# Fitting a helical minibinder to a bacterial response regulator

An exposed helix poses an awkward chemical problem. Its nonpolar side chains offer surface to bury, but they lie among charged and polar groups that give up water only at a cost. The target here, a bacterial response regulator, presented such a mixture along its C-terminal helical region.

Target sequence: MKKAIKVLLVDDEVDFVNTLAQRLKMRELVVDTVYDGAQALSFIKKIEPDVIVLDLKMPGLHGIDVLREIKNIKPAIQVIILTGHGTEKNAVEAKNLGGFDFLRKPADIDLLVAKIKEAFTEKIERAMTAITFAEEGVFDTAKKIIKKEE

Starting binder, 69 residues: NRKEDEEEYDKIDDIFLNILMILADMIAALKKSGKDLKLYVEVKELHKKVLPAFKEFRRAWKKKKAAWQ

Predicted structure:
């Protein structure tokens, strides 16, 4: 069964974000939208998306602060910045905070979809790596028990 | 061509991801139940073998794309 990538769009430009959501849904992505940083932070506590596409300049919380808090709360979530107002300083800061990529509006829909898929694949690879190392003591103990019973 | 190669890569990538996610779900369920220790060990061993193959597949594809320049 093919896993659908869950995407949360965060942007205060309602018509833009709703149009983008429709275009992404046509690309077989599962898409939710919120319109400011506070809504984004509330959303991820209830429903964890795979990838967040985040604008920087919004009323209330600036997107860099939102990115920082997303990574503090749910570090496995991949964040792509998509903004019309970004500076090179913002791009460097986003990367240092663990953002996956920084894109400028207007973005090619094919490019954005490709970046979302790349971010998702990296998320899964990291999760699978963590499973390899998680609870290695339990795994080693299980092997010893099995060997004694043989 | 490049487009056909990308479509083939996407298919193989999806297969690897599905295999890894299924194995991870089995590991979690077997660990939670605690009832079949041998199967838990076997599934985790398989996951540990599949993951490096996936990583190598992705690395080879990235190298191939870089050579297209």
């Amino acid at each position: 069964m093919k896993k659908a990538i869950k995407v949360l769009l965060v942007d205060d430009e309602v018509d833009f974000v709703n149009t983008l959501a429709q275009r992404l849904k046509m690309r077989e992505l599962v898409v939710d939208t919120v319109y400011d940083g506070a809504q984004a932070l509330s959303f991820i506590k209830k429903i964890e998306p795979d990838v967040i596409v985040l604008d920087l300049k919004m009323p209330g919380l600036h997107g860099i602060d939102v990115l920082r808090e997303i990574k503090n709360i749910k570090p496995a979530i991949q964040v792509i910045i998509l903004t019309g107002h970004g500076t090179e300083k913002n791009a460097v800061e986003a990367k240092n905070l663990g953002g996956f990529d920084f894109l400028r509006k207007p973005a090619d829909i094919d490019l954005l979809v490709a970046k979302i898929k790349e971010a998702f694949t990296e998320k899964i690879e990291r999760a699978m790596t963590a499973i390899t190392f998680a609870e290695e003591g339990v795994f080693d103990t299980a092997k010893k028990i099995i060997k004694k019973e043989e | 061509n490049r487009k056909e190669d990308e479509e083939e890569y996407d298919k193989i990538d999806d297969i690897f991801l599905n295999i890894l996610m299924i194995l991870a779900d089995m590991i979690a369920a077997l660990k939670k139940s605690g009832k079949d220790l041998k199967l838990y060990v076997e599934v985790k061993e398989l996951h540990k073998k599949v993951l490096p193959a996936f990583k190598e597949f992705r690395r080879a594809w990235k190298k191939k794309k870089a050579a297209w320049q």

All structures were modeled, and every effect on binding is a computed estimate that has not been tested by experiment. Each mutant carried one swap and was compared with the incumbent, the best design up to that point.

## 1. R58Q

The predicted binding call for R58Q was a loss. The swap replaced a positive charge on the binder's second helix with a shorter, neutral amide. Neither design could be placed reliably on the target, so no contact could account for the result. The starting design remained the incumbent.

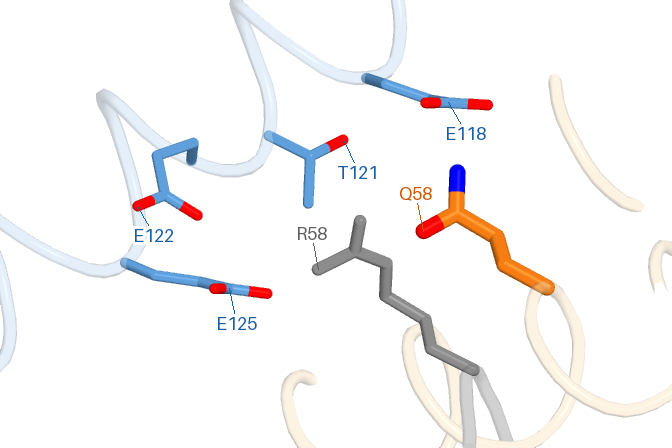
R58Q, with the old side chain in gray, the new one in orange, and target Glu118, Thr121, Glu122 and Glu125 in blue. Each close-up shows one of several predicted models, with close polar atoms joined by dashes; only those that persist from model to model count as bonds in the text.

## 2. K38F

K38F was evaluated for its effect on modeled binding, and the call was unfavorable. An aromatic ring replaced a flexible, charged side chain on the second helix. The binder's placement was uncertain both before and after, leaving the loss unexplained, and Lys38 stayed.

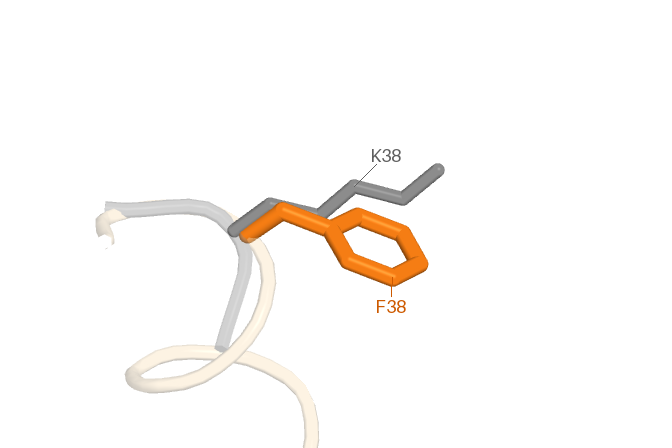
K38F, with the old binder laid onto the new pose and no target residue near enough to draw.

## 3. D13N

With D13N, the prediction was that binding would be greatly improved. The binder now took up a well-defined position, with Asn13 on its first helix hydrogen bonding to target Thr121. Asparagine is about the size of aspartate but uncharged, so the swap may have eased repulsion from an acidic stretch that includes target Glu118 and Glu122, without adding bulk. This mutant became the incumbent.

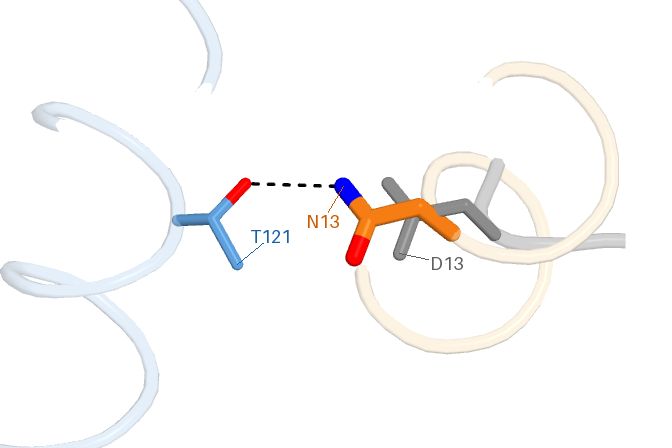
D13N beside target Thr121.

## 4. R58K

For R58K, the computed verdict on binding was impairment. Binder Arg58 had rested against target Thr121 and Glu125 and formed salt bridges with Glu122 and Glu125. Lysine kept the Thr121 contact and the Glu125 bridge but lost the rest, and binder Phe54 also came away from Glu125. Positive charge alone seemed insufficient, probably because arginine's broad guanidinium group can span neighboring carboxylates more readily than lysine's amine. Arg58 was retained.

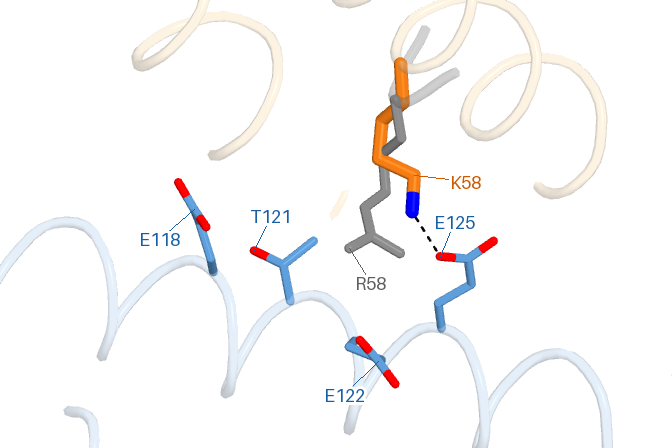
R58K among target Glu118, Thr121, Glu122 and Glu125.

## 5. K55Y

Predicted binding by the K55Y mutant trailed that of the incumbent. On the second helix, tyrosine reproduced lysine's contact with target Glu125 and its hydrogen bond to target Thr129. One turn away, however, binder Leu51 lost touch with Thr129. Making room for the ring may have disturbed that neighbor, and the swap was dropped.

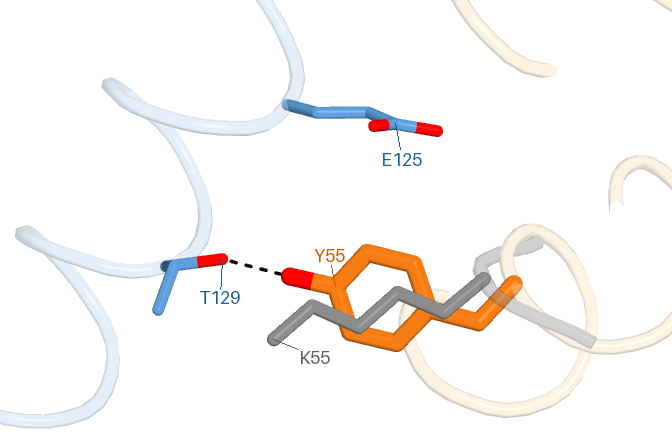
K55Y with target Glu125 and Thr129.

## 6. K65L

The modeled binding call for K65L was no change. Lys65, near the end of the binder's second helix, had formed a salt bridge with target Glu118, whereas leucine found no lasting partner. Binder Tyr9 gained a hydrogen bond to the same glutamate. Either that bond compensated or the bridge had been worth little, as is common for ion pairs exposed to water. The incumbent stood.

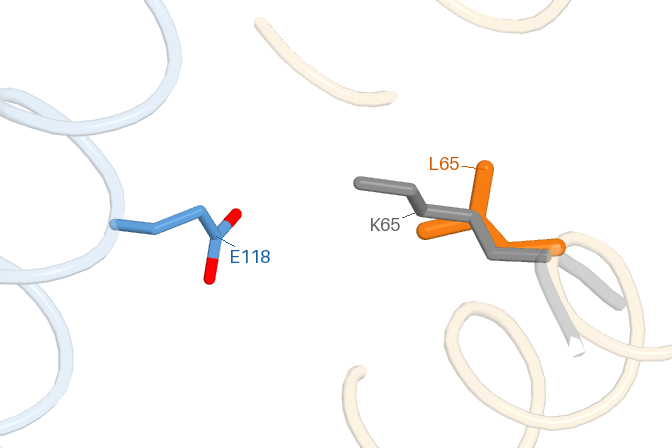
K65L near target Glu118.

## 7. L37I

L37I was assessed for its effect on predicted binding and came out neutral. At this second-helix position, both isomers lay against target Ala142, Ile145 and Ile146. That nonpolar patch apparently accepted either branching pattern, and the binder kept Leu37.

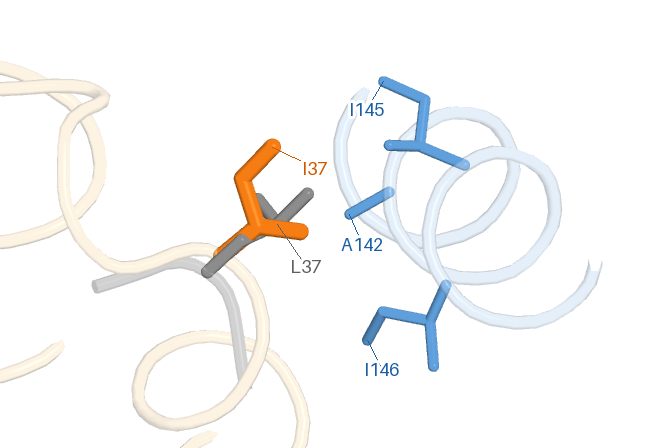
L37I with target Ala142, Ile145 and Ile146.

## 8. E45Q

With E45Q, binding was expected to be essentially untouched. Glutamate and glutamine on the second helix both leaned against target Phe139. Their shapes are similar, which suggested that the contact owed little to charge. The swap was not carried forward.

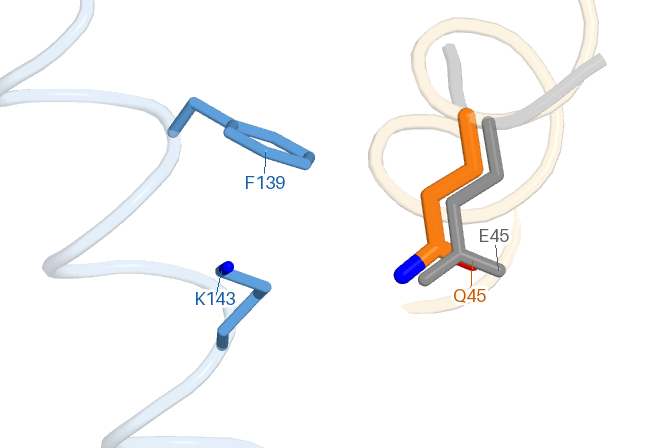
E45Q beside target Phe139 and Lys143.

## 9. L17I

When L17I was introduced, the computed verdict for binding was improvement. On the first helix, isoleucine met the same target residues as leucine: Phe120, Thr121 and Ile124. Isoleucine branches closer to the backbone and may have fitted that surface more snugly, although the unchanged contacts could not establish this. The incumbent became D13N+L17I.

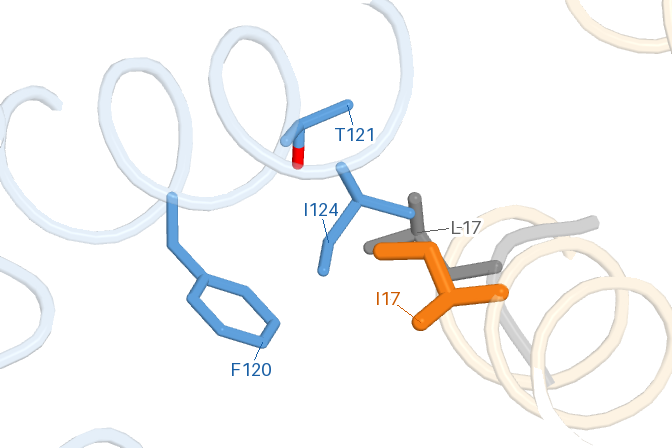
L17I with target Phe120, Thr121 and Ile124.

## 10. K44N

Modeled binding by the K44N mutant surpassed that of the incumbent. Lys44 on the binder's second helix had touched target Phe139 and hydrogen bonded to the backbone of target Ile131. Asparagine kept only the Phe139 contact, and binder Lys48 parted from target Thr132.

In exchange, binder Ile27 met target Glu135, binder Lys31 reached target Val138, and binder Tyr40 gained a hydrogen bond to Glu135. The shorter side chain may have let the surrounding surfaces settle together, more than repaying the lost bond. The incumbent became D13N+L17I+K44N.

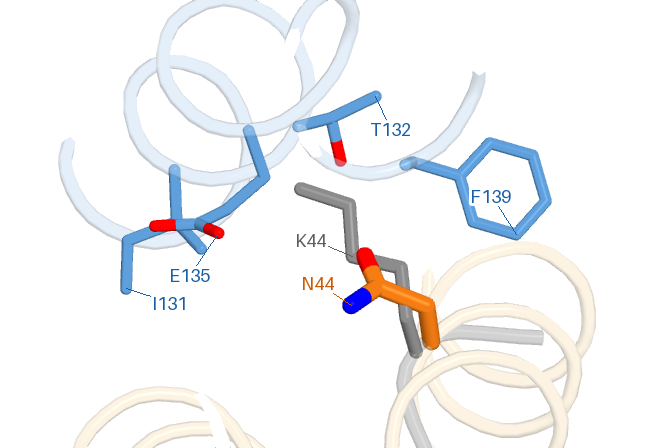
K44N among target Ile131, Thr132, Glu135 and Phe139.

## 11. N13Y

The predicted binding call for N13Y was a large loss. Tyrosine still hydrogen bonded to target Thr121 and also pressed against it, while binder Asn18 gained a hydrogen bond to the backbone of target Met1. But binder Ile17 lost target Phe120 and Thr121, and binder Lys31 lost target Val138. The ring probably crowded out neighboring packing, implying that this position needed to be small as well as neutral. Asn13 stayed.

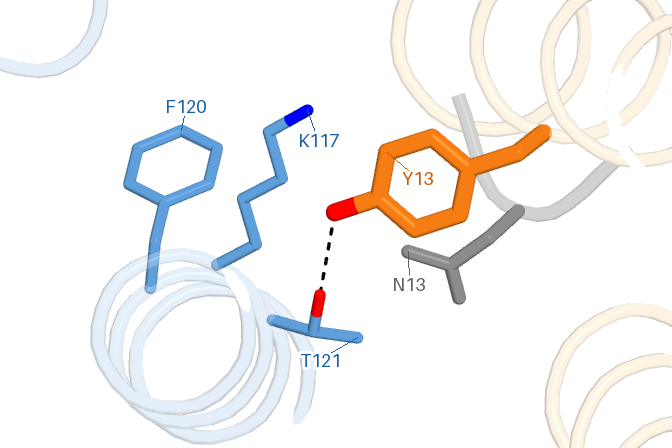
N13Y with target Lys117, Phe120 and Thr121.

## 12. V41K

V41K was evaluated for modeled binding, and the call was strongly unfavorable. Val41 on the binder's second helix had nestled among target Phe139, Ala142, Lys143 and Ile146, and lysine held none of these contacts. Binder Leu37 also lost target Ile145, and binder Lys31 no longer lay against target Glu135 and Val138. A long, charged side chain seemed ill suited to this compact, largely nonpolar space. The swap was rejected.

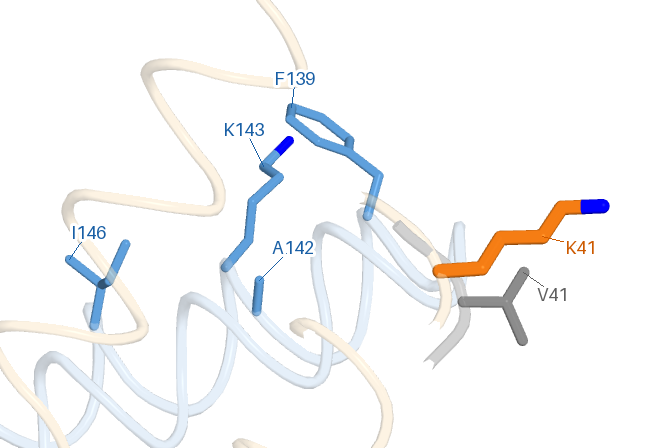
V41K with target Phe139, Ala142, Lys143 and Ile146.

## 13. E45F

With E45F, the prediction was that binding would be about the same. Binder Glu45 had rested on target Phe139, but the new ring only grazed it, so no substantial aromatic pairing emerged. Binder Leu37 gained contact with target Ala142 while binder Lys31 lost target Val138, changes that may have offset each other. Glu45 remained.

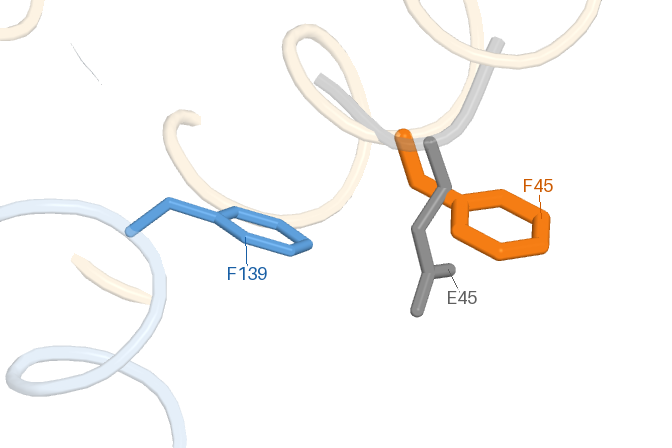
E45F beside target Phe139.

## 14. E42I

For E42I, the computed verdict on binding was no change. Although this second-helix position adjoined binder Val41, neither glutamate nor isoleucine engaged the target consistently. The added nonpolar surface presumably had nothing to bury itself against, and the incumbent was kept.

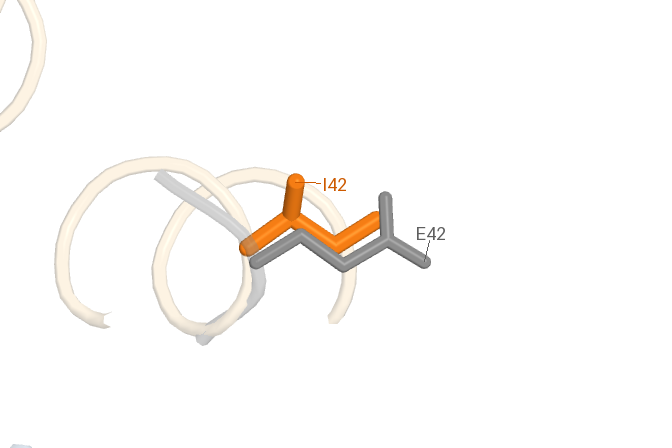
E42I, with no target residue close enough to show.

## 15. V41D

Predicted binding by the V41D mutant fell far behind that of the incumbent. Aspartate gave up valine's contacts with target Phe139, Ala142, Lys143 and Ile146, and binder Leu37 separated from target Ile145 and Ile146. Binder Lys31 lost target Val138, although binder Asn44 gained target Glu135. Both charges had now fared badly here, pointing to the cost of placing either against a nonpolar surface. Val41 stayed.

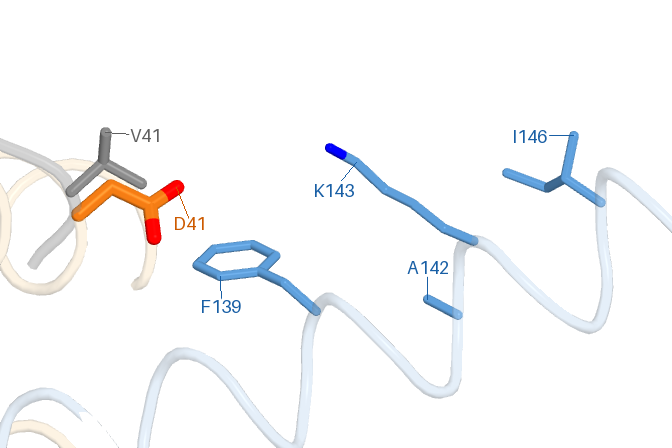
V41D among target Phe139, Ala142, Lys143 and Ile146.

## 16. K62R

The modeled binding call for K62R was no change. Lys62 on the binder's second helix had only brushed target Glu122, and arginine made no persistent contact. Unlike position 58, this one appeared too peripheral for the choice of cation to matter. The swap was not adopted.

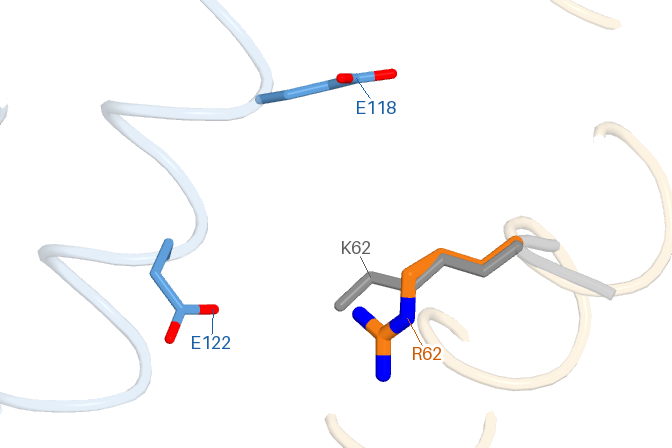
K62R near target Glu118 and Glu122.

## 17. K48M

K48M was assessed for predicted binding, and the call was neutral. Lysine and methionine on the second helix both lay against target Phe139. Lysine's hydrocarbon stem probably supplied much the same surface as methionine, with its charge contributing little. The binder kept Lys48.

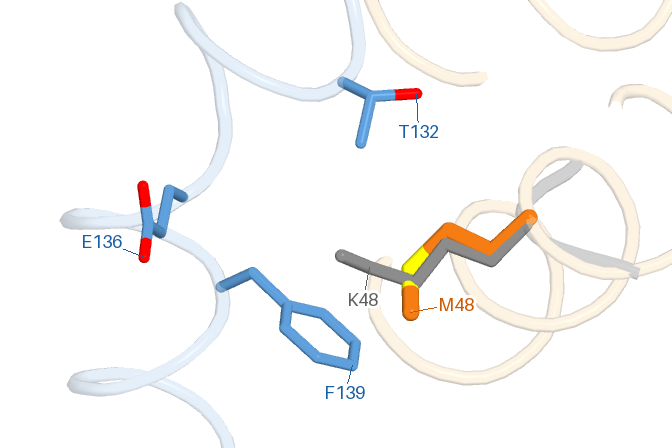
K48M with target Thr132, Glu136 and Phe139.

## 18. V41W

With V41W, binding was expected to be compromised. Tryptophan found no stable contact in the space valine had occupied. Binder Lys31, Leu37 and Tyr40 also lost target Val138, Ile145 and Ala142, respectively. The penalty was milder than with either charged residue, suggesting that nonpolar character helped but the indole was too large to fit. The incumbent stood.

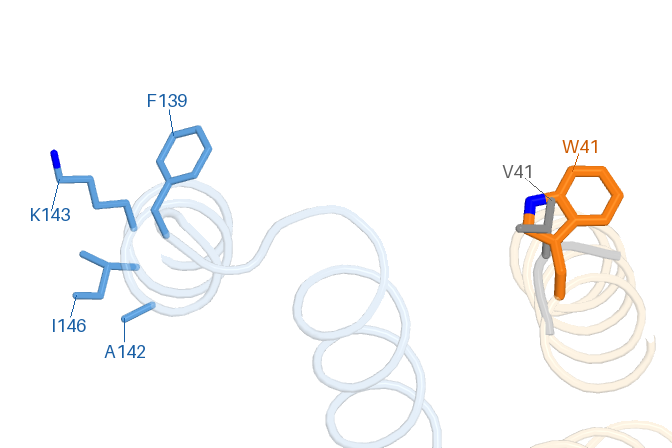
V41W beside target Phe139, Ala142, Lys143 and Ile146.

## The overall best design

The best design was D13N+L17I+K44N. Its predicted binding was far better than that of the start, and its interface was modeled with confidence.

Final sequence: NRKEDEEEYDKINDIFINILMILADMIAALKKSGKDLKLYVEVNELHKKVLPAFKEFRRAWKKKKAAWQ

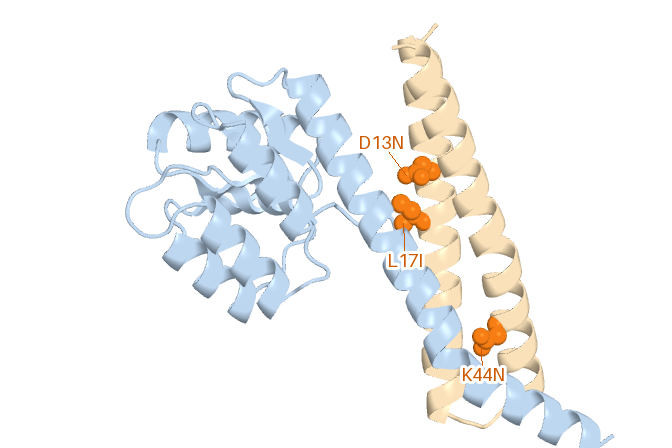
The whole final complex, with the target in pale blue, the binder in pale orange, and side chains that differ from the start as orange spheres.

## What this target wants from a binder

Around target Thr121, the predictions favored a small, neutral hydrogen-bonding residue at binder position 13 and isoleucine over leucine at 17. They preferred arginine at binder position 58, bridging target Glu122 and Glu125, and lysine over tyrosine at 55.

In the middle of the modeled site, binder Leu20, Met21, Ala24, His47 and Leu51 surrounded target Met128, while binder Lys31 and Tyr40 made polar contacts with target Glu135. These positions were never varied, so their ideal side chains remain unknown.

Along the patch from target Phe139 to Ile146, the predictions favored compact, nonpolar valine at binder position 41, either leucine or isoleucine at 37, and asparagine over lysine at 44. The swaps tried at binder positions 42, 45, 48, 62 and 65 made little computed difference.

Above all, the predictions argued against charge or great bulk at binder position 41, and against an acid or a large ring at 13. They tended to favor side chains that suited their own patch while leaving their neighbors in contact with the target.